Researcher: The site on this bacterial nucleotidyltransferase family protein mixes acidic side chains with lysines and hydrophobic patches. How can a nanobody satisfy those charges while covering the nonpolar surface?

Target: MVTIREIEEKIKKNLPAIKNQFKVIEMGIFGSVVRNEQTRKSDIDILVVLEDEHNDLFNFIRLKNYLEDLFHKKVDLVMKEGIKPRIKDKILKEVQYV

Starting nanobody: QVQLQESGGGLVQPGGSLRLSCAASGSVFDILRMGWYRQTPGNQRELVATILDNGRTHYADSLKGRFTISRENAENTVYLQMNSLKPEDTAIYYCKYNIGRDSGGYEPYWGQGTQVTVSS

Predicted starting complex, target first:
């Protein structure tokens, strides 16, 4: 079972590569792992903002694949700009930025 | 609907400073990102700086330390403080907002542009 600290450590170790290769401005962790409610089957929920010029589907998919390789788990990668208004406050209240 | 208007451009000597502003009019639900871009004739529009709703900023590498972006959320206004201006900073400067919709998601809106000219 993956903990929030393990996820944070892996991200911090690789953060220069993540920012440089995928043009990431902001990254955060949310969902069950932040609430300590995750199971072995839980996806890792990641909130991201990419540089405005690189905010495209190919860059998004490449980042998602990179993170899944990094964590050896499925990643639910969410663009902050794509969050529906009805759930935005809930997500942003719990997000832990890296 | 929503309209963006830049102001504060003009003619300035090398080494001088200018402060650009951009304000949104109309009904604005939520502004996730505000930003500044610039364009010279014959070139693509390039990023200058962006600022997110939580205050997190991002700058183009070439502008390191000379420009500062800030936002005033109560007035839906973004600013760009430009110091130590150089002739190569001469361009049309555009603001860009990513504005939320009731149906979800955010859409880009662009201003009309303001000219900045740094004379030698």
């Amino acid at each position: 079972m993956v903990t929030i600290r393990e996820i944070e450590e892996k991200i911090k170790k690789n953060l220069p590569a993540i920012k440089n290769q995928f043009k990431v401005i902001e990254m955060g962790i949310f969902g069950s792992v932040v609430r300590n409610e995750q199971t072995r089957k839980s996806d890792i929920d990641i909130l991201v903002v990419l540089e405005d010029e690189h905010n495209d589907l190919f860059n998004f998919i490449r980042l998602k694949n990179y993170l899944e390789d990094l964590f050896h788990k499925k990643v639910d990668l969410v663009m902050k700009e794509g969050i529906k208004p009805r759930i935005k406050d809930k997500i942003l209240k719990e997000v832990q930025y890296v | 609907q929503v309209q963006l208007q830049e102001s504060g451009g003009g003619l300035v000597q090398p080494g001088g400073s200018l402060r650009l502003s951009c304000a949104a009019s109309g009904s604005v639900f939520d502004i996730l990102r505000m930003g500044w871009y610039r364009q010279t004739p014959g070139n693509q529009r390039e990023l200058v700086a962006t600022i997110l709703d939580n205050g997190r900023t991002h700058y183009a590498d070439s502008l390191k330390g000379r420009f500062t972006i800030s936002r005033e959320n109560a007035e839906n206004t973004v600013y760009l403080q430009m110091n130590s201006l150089k002739p190569e900073d001469t361009a049309i400067y555009y603001c860009k907002y990513n504005i939320g919709r009731d149906s979800g998601g955010y859409e880009p809106y662009w201003g009309q542009g303001t000219q900045v000219t740094v004379s030698s």

Modeller: It starts largely with salt bridges, several of them to the target's acids. Every structure and effect here comes from computational prediction, not measurement. Numbering is sequential along each chain, and substitutions always refer to the binder.

Researcher: What does R56Y do in CDR2?

Modeller: It is predicted to weaken binding sharply. Arg56 lies against target Ile25 and forms a salt bridge with target Glu26. Tyrosine lacks that charge, which may be why no reliable complex emerges.

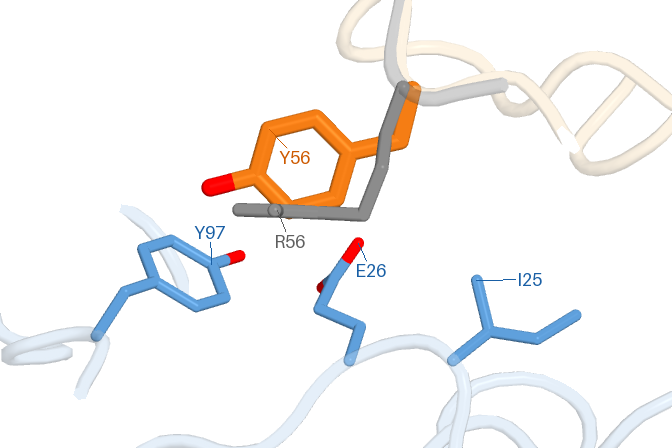
R56Y near target Ile25 and Glu26, with the old side chain gray, the new one orange and target residues blue. Here and below, any dashes link polar atoms that lie close in one sampled model; the text counts only contacts that most of the models share.

Researcher: What about L32D, D53E, K96L and Y106Q, spanning all three CDRs?

Modeller: Predicted affinity is lower. The binder docks differently: Asp32 only grazes the target, and Glu53 pairs with target Lys84 instead of Lys80. Leu96 trades a salt bridge to target Asp52 for hydrophobic contacts, while Gln106 moves from target Glu81 toward Met79. No single substitution can be blamed.

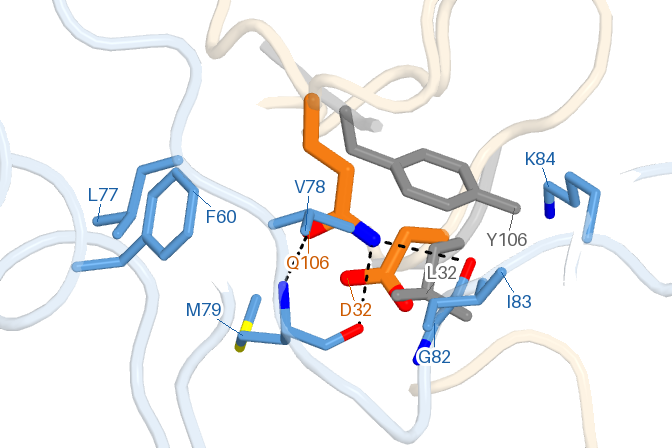
Y106Q and L32D near target Met79, Gly82 and Lys84, with the binders superposed.

Researcher: And H58W in CDR2?

Modeller: It underperforms in silico. Tryptophan keeps histidine's contacts with target Ile25 and Glu51, but binder Arg33, Leu47 and Arg56 each lose a packing contact. The larger ring may unsettle the surrounding fit.

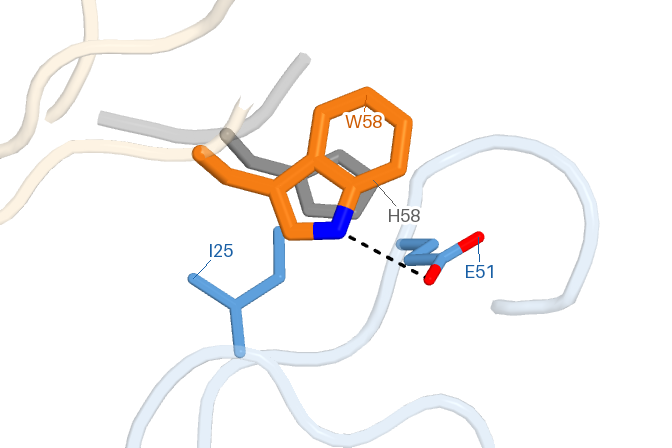
H58W beside target Ile25 and Glu51.

Researcher: How do R33Y, L52F, R56F and Y106F fare together?

Modeller: They are predicted to be strongly deleterious, with no dependable pose. They remove the charges that binder Arg33 and Arg56 offer to target acids and the Tyr106 hydroxyl, and enlarge Leu52 beside target Val49. Aromatic bulk may be a poor replacement for those polar groups.

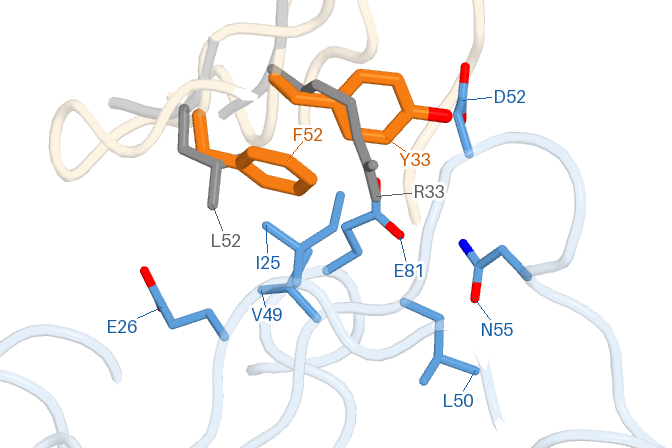
R33Y and L52F overlaid on the earlier pose, near target Val49, Asp52 and Glu81.

Researcher: And R33A in CDR1 with T50I, L52T and D53S in CDR2?

Modeller: This variant is predicted to bind far worse, and its placement is uncertain. Thr50 has little contact to lose, but the other substitutions shorten Leu52 and remove charged partners for target Asp52, Glu81 and Lys80. Any of these could matter.

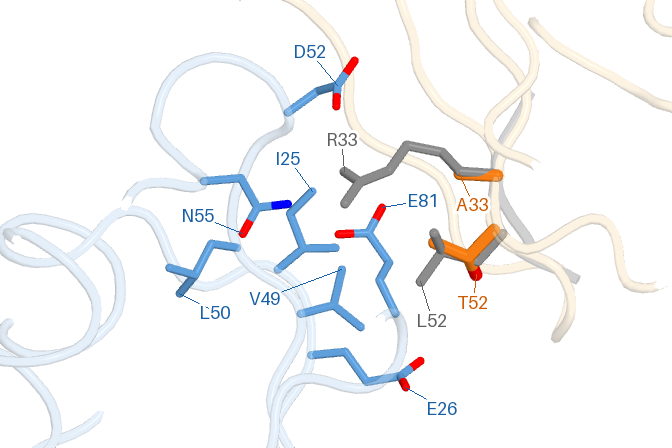
R33A and L52T overlaid on the earlier pose, near target Val49, Asp52 and Glu81.

Researcher: What about N54D and R56Y in CDR2 with R101Y and G104R in CDR3?

Modeller: They are predicted to strengthen binding, giving the best design so far. The pose shifts, and Asp54 swaps asparagine's hydrogen bond to target Glu26 for a salt bridge with target Lys80. Tyr56 covers target Ile25, Glu26, Val49 and Lys80 and hydrogen-bonds to Glu26. Arg104 reaches target Leu57, while Tyr101 makes no lasting contact. R56Y alone is predicted to hurt, so context evidently matters, but no one substitution earns the credit.

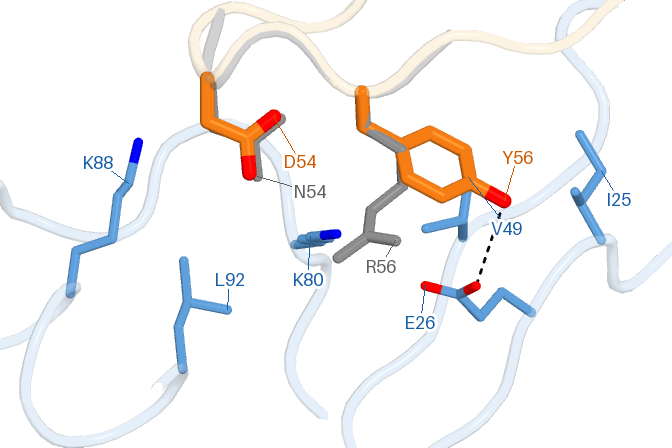
R56Y and N54D near target Glu26, Val49 and Lys80, with the binders superposed.

Researcher: On that new background, what do L32I, Y56W, N98L and Y106D do?

Modeller: Predicted affinity falls steeply, and no convincing complex forms. Leu98 cannot keep asparagine's hydrogen bond to target Asp52, and Asp106 removes a ring lying against target Asn55. The other two reshape side chains that contact the target, so the cause is unresolved.

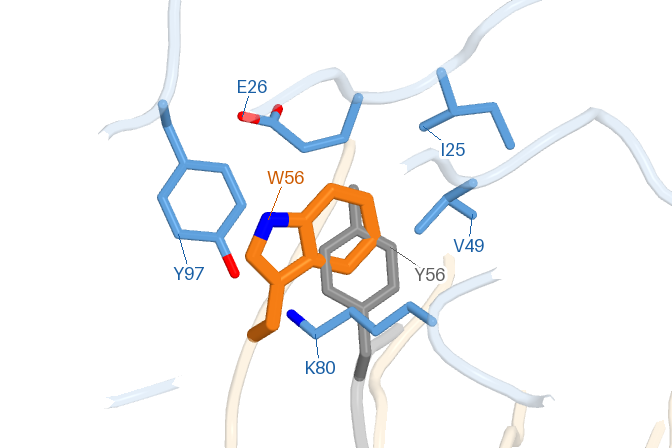
Y56W near target Ile25, Glu26, Val49 and Lys80.

Researcher: And L52K, D53R, Y56H and Y106W?

Modeller: The set underperforms badly in silico, without a trustworthy pose. Binder Leu52 contacts target Lys80, and binder Asp53 pairs with target Lys88, so positive charges there could be repelled. The two ring replacements may also contribute.

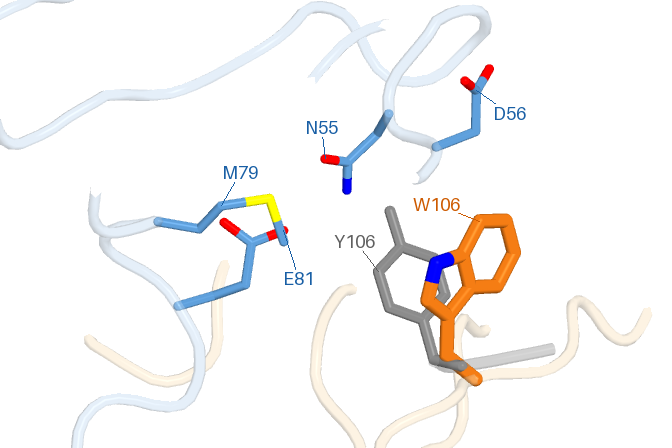
Y106W overlaid on the earlier pose, near target Asn55 and Glu81.

Researcher: What does Y56I do alone?

Modeller: It is predicted to be neutral, and Tyr56 stays. Isoleucine retains only the contact with target Glu26, but binder Leu47 and His58 gain contacts with target Glu53 and Glu51. These may offset the losses.

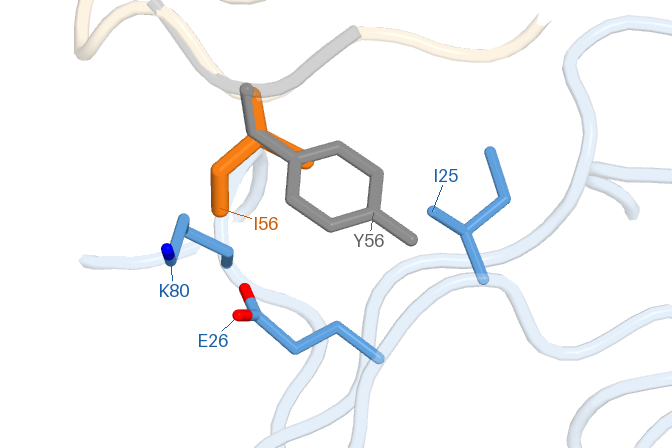
Y56I near target Ile25, Glu26 and Lys80, with the binders superposed.

Researcher: And G105K in CDR3?

Modeller: It is predicted to be beneficial and joins the best design so far. Neither glycine nor lysine holds a steady contact. Binder Ser103 gains one with target Glu81, while Tyr56 loses its hydrogen bond to target Glu26. The contacts give no clear explanation, though loop shape or added positive charge could help.

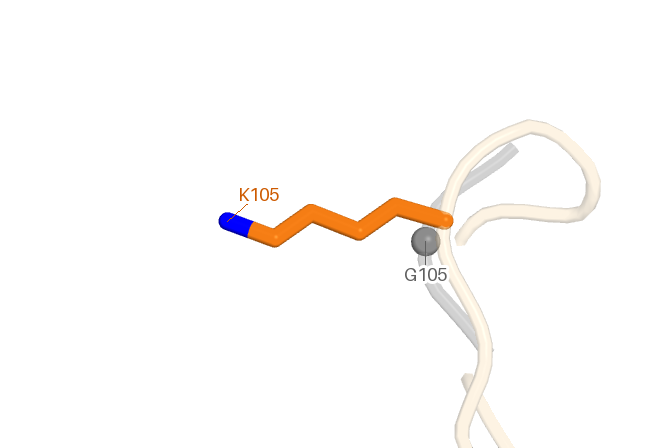
G105K, with no target residue close enough to draw.

Researcher: With Lys105 in place, what about Y56N?

Modeller: It is predicted to bind worse. Asparagine hydrogen-bonds to target Glu26 but gives up tyrosine's broad packing. The pose shifts, restoring some starting contacts while binder Leu52 leaves target Lys80 and Glu81. A polar bond seems insufficient compensation.

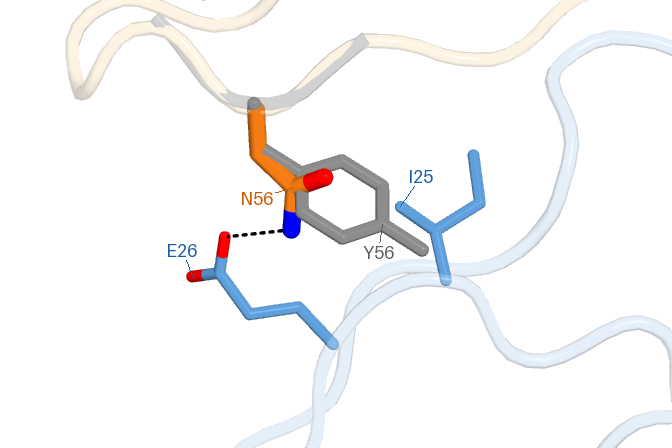
Y56N near target Ile25 and Glu26, with the binders superposed.

Researcher: And D53N in CDR2?

Modeller: Predicted affinity drops. Aspartate hydrogen-bonds to the backbone of target Gly82, whereas asparagine bonds to the target's Glu81 backbone and Lys88. Binder Tyr56 and Ser103 also lose contacts. The original charge and bonding geometry may suit this loop better.

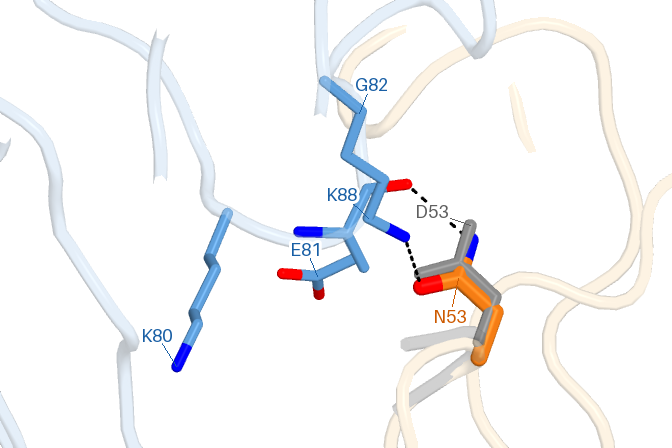
D53N among target Glu81, Gly82 and Lys88.

Researcher: What about L32Y in CDR1 with S103A, R104F and Y106L in CDR3?

Modeller: They are predicted to weaken binding greatly. Tyr32 keeps the contact with target Glu81, and Phe104 adds target Met79 to the Leu57 and Phe60 that arginine touches. However, Ala103 loses its contacts, Leu106 only brushes target Asn55, and binder Asp53 releases target Gly82. The extra hydrophobic packing apparently cannot cover these losses.

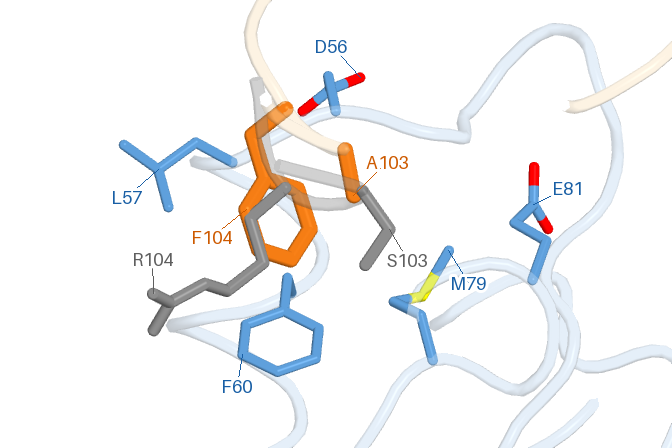
R104F and S103A near target Leu57, Phe60, Met79 and Glu81.

Researcher: How does D53E fare alone?

Modeller: It is predicted to be highly deleterious. Glutamate forms a salt bridge with target Lys88 but loses the contacts with target Glu81 and Gly82. As with asparagine, the Gly82 bond disappears, suggesting that placement matters beyond charge.

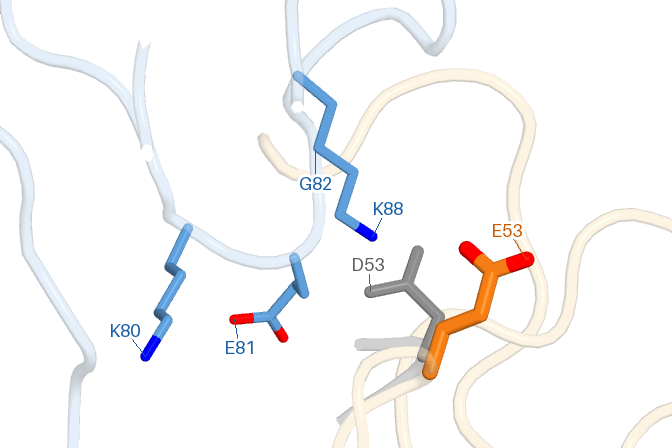
D53E among target Glu81, Gly82 and Lys88.

Researcher: And R33Y alone, in CDR1?

Modeller: Predicted affinity is far lower, with no credible docking. Arg33 bridges target Asp52 and Glu81 and hydrogen-bonds to the target's Leu50 backbone. A neutral ring probably cannot serve all three.

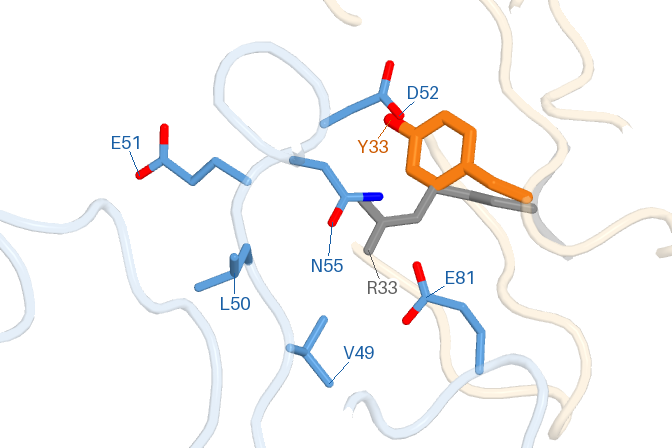
R33Y overlaid on the earlier pose, near target Leu50, Asp52 and Glu81.

Researcher: What about Y56H?

Modeller: It is predicted to bind much worse. Histidine only skims target Ile25 and Glu26, and binder Leu52 loses target Lys80. Since isoleucine is tolerated on the preceding background, nonpolar character may matter more than having a ring.

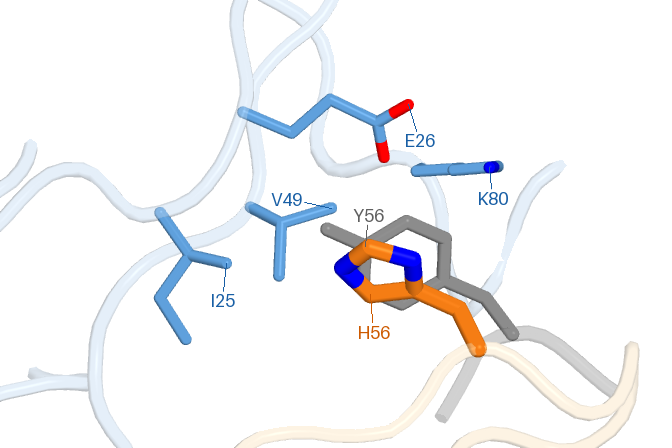
Y56H near target Ile25, Glu26, Val49 and Lys80.

Researcher: And Y106D in CDR3?

Modeller: It underperforms in silico. Tyrosine rests against target Asn55 and bonds to its backbone, whereas aspartate has no stable contact. Binder Arg33 and Ser103 find new contacts, but Asn98 loses its bond to target Asp52. A short acid seems ill suited to this acidic neighbourhood.

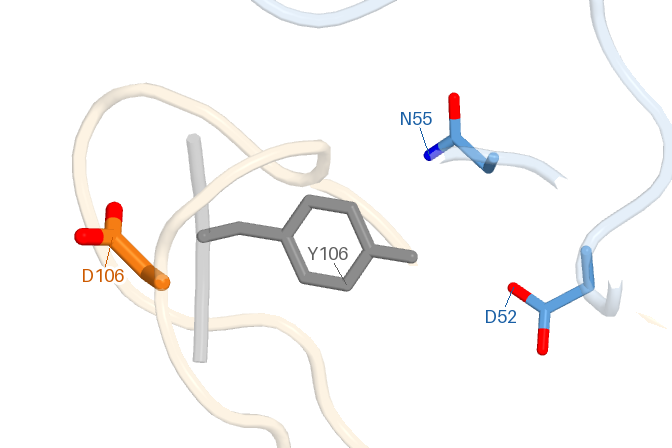
Y106D near target Asp52 and Asn55.

Researcher: Which design comes out best?

Modeller: The one carrying N54D, R56Y, R101Y, G104R and G105K. It is predicted to bind far better than the start, with a confidently modelled interface.

Final nanobody: QVQLQESGGGLVQPGGSLRLSCAASGSVFDILRMGWYRQTPGNQRELVATILDDGYTHYADSLKGRFTISRENAENTVYLQMNSLKPEDTAIYYCKYNIGYDSRKYEPYWGQGTQVTVSS

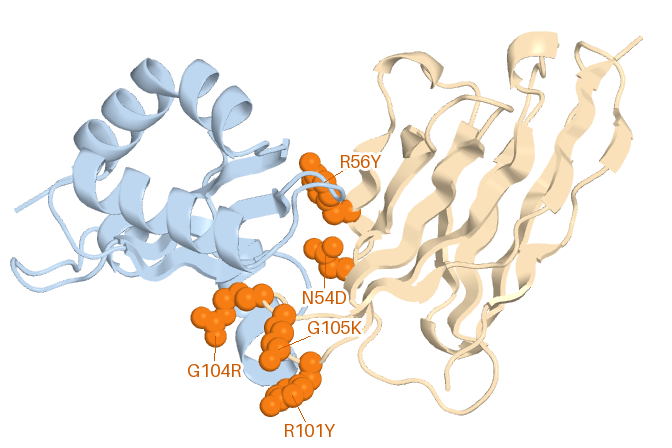
The final complex, with the target pale blue, the binder pale orange and changed side chains as orange spheres.

Researcher: What does this target want from a binder?

Modeller: The predictions favor positive and hydrogen-bonding groups around target Asp52, supplied by binder Arg33, Lys96, Asn98 and framework Tyr37. They favor aspartate at binder position 53 for the target's Gly82 backbone, and the best design pairs binder Asp54 with target Lys80. Binder Leu52 and Tyr56 cover target Val49, Arg104 lies on target Leu57 and Phe60, and Tyr106 holds target Asn55. Lysine is favored at binder position 105 despite making no steady contact.

In the binder, the predictions argue against replacing Arg33, lengthening or neutralizing Asp53, putting small polar residues at 56, enlarging His58 or making position 106 acidic.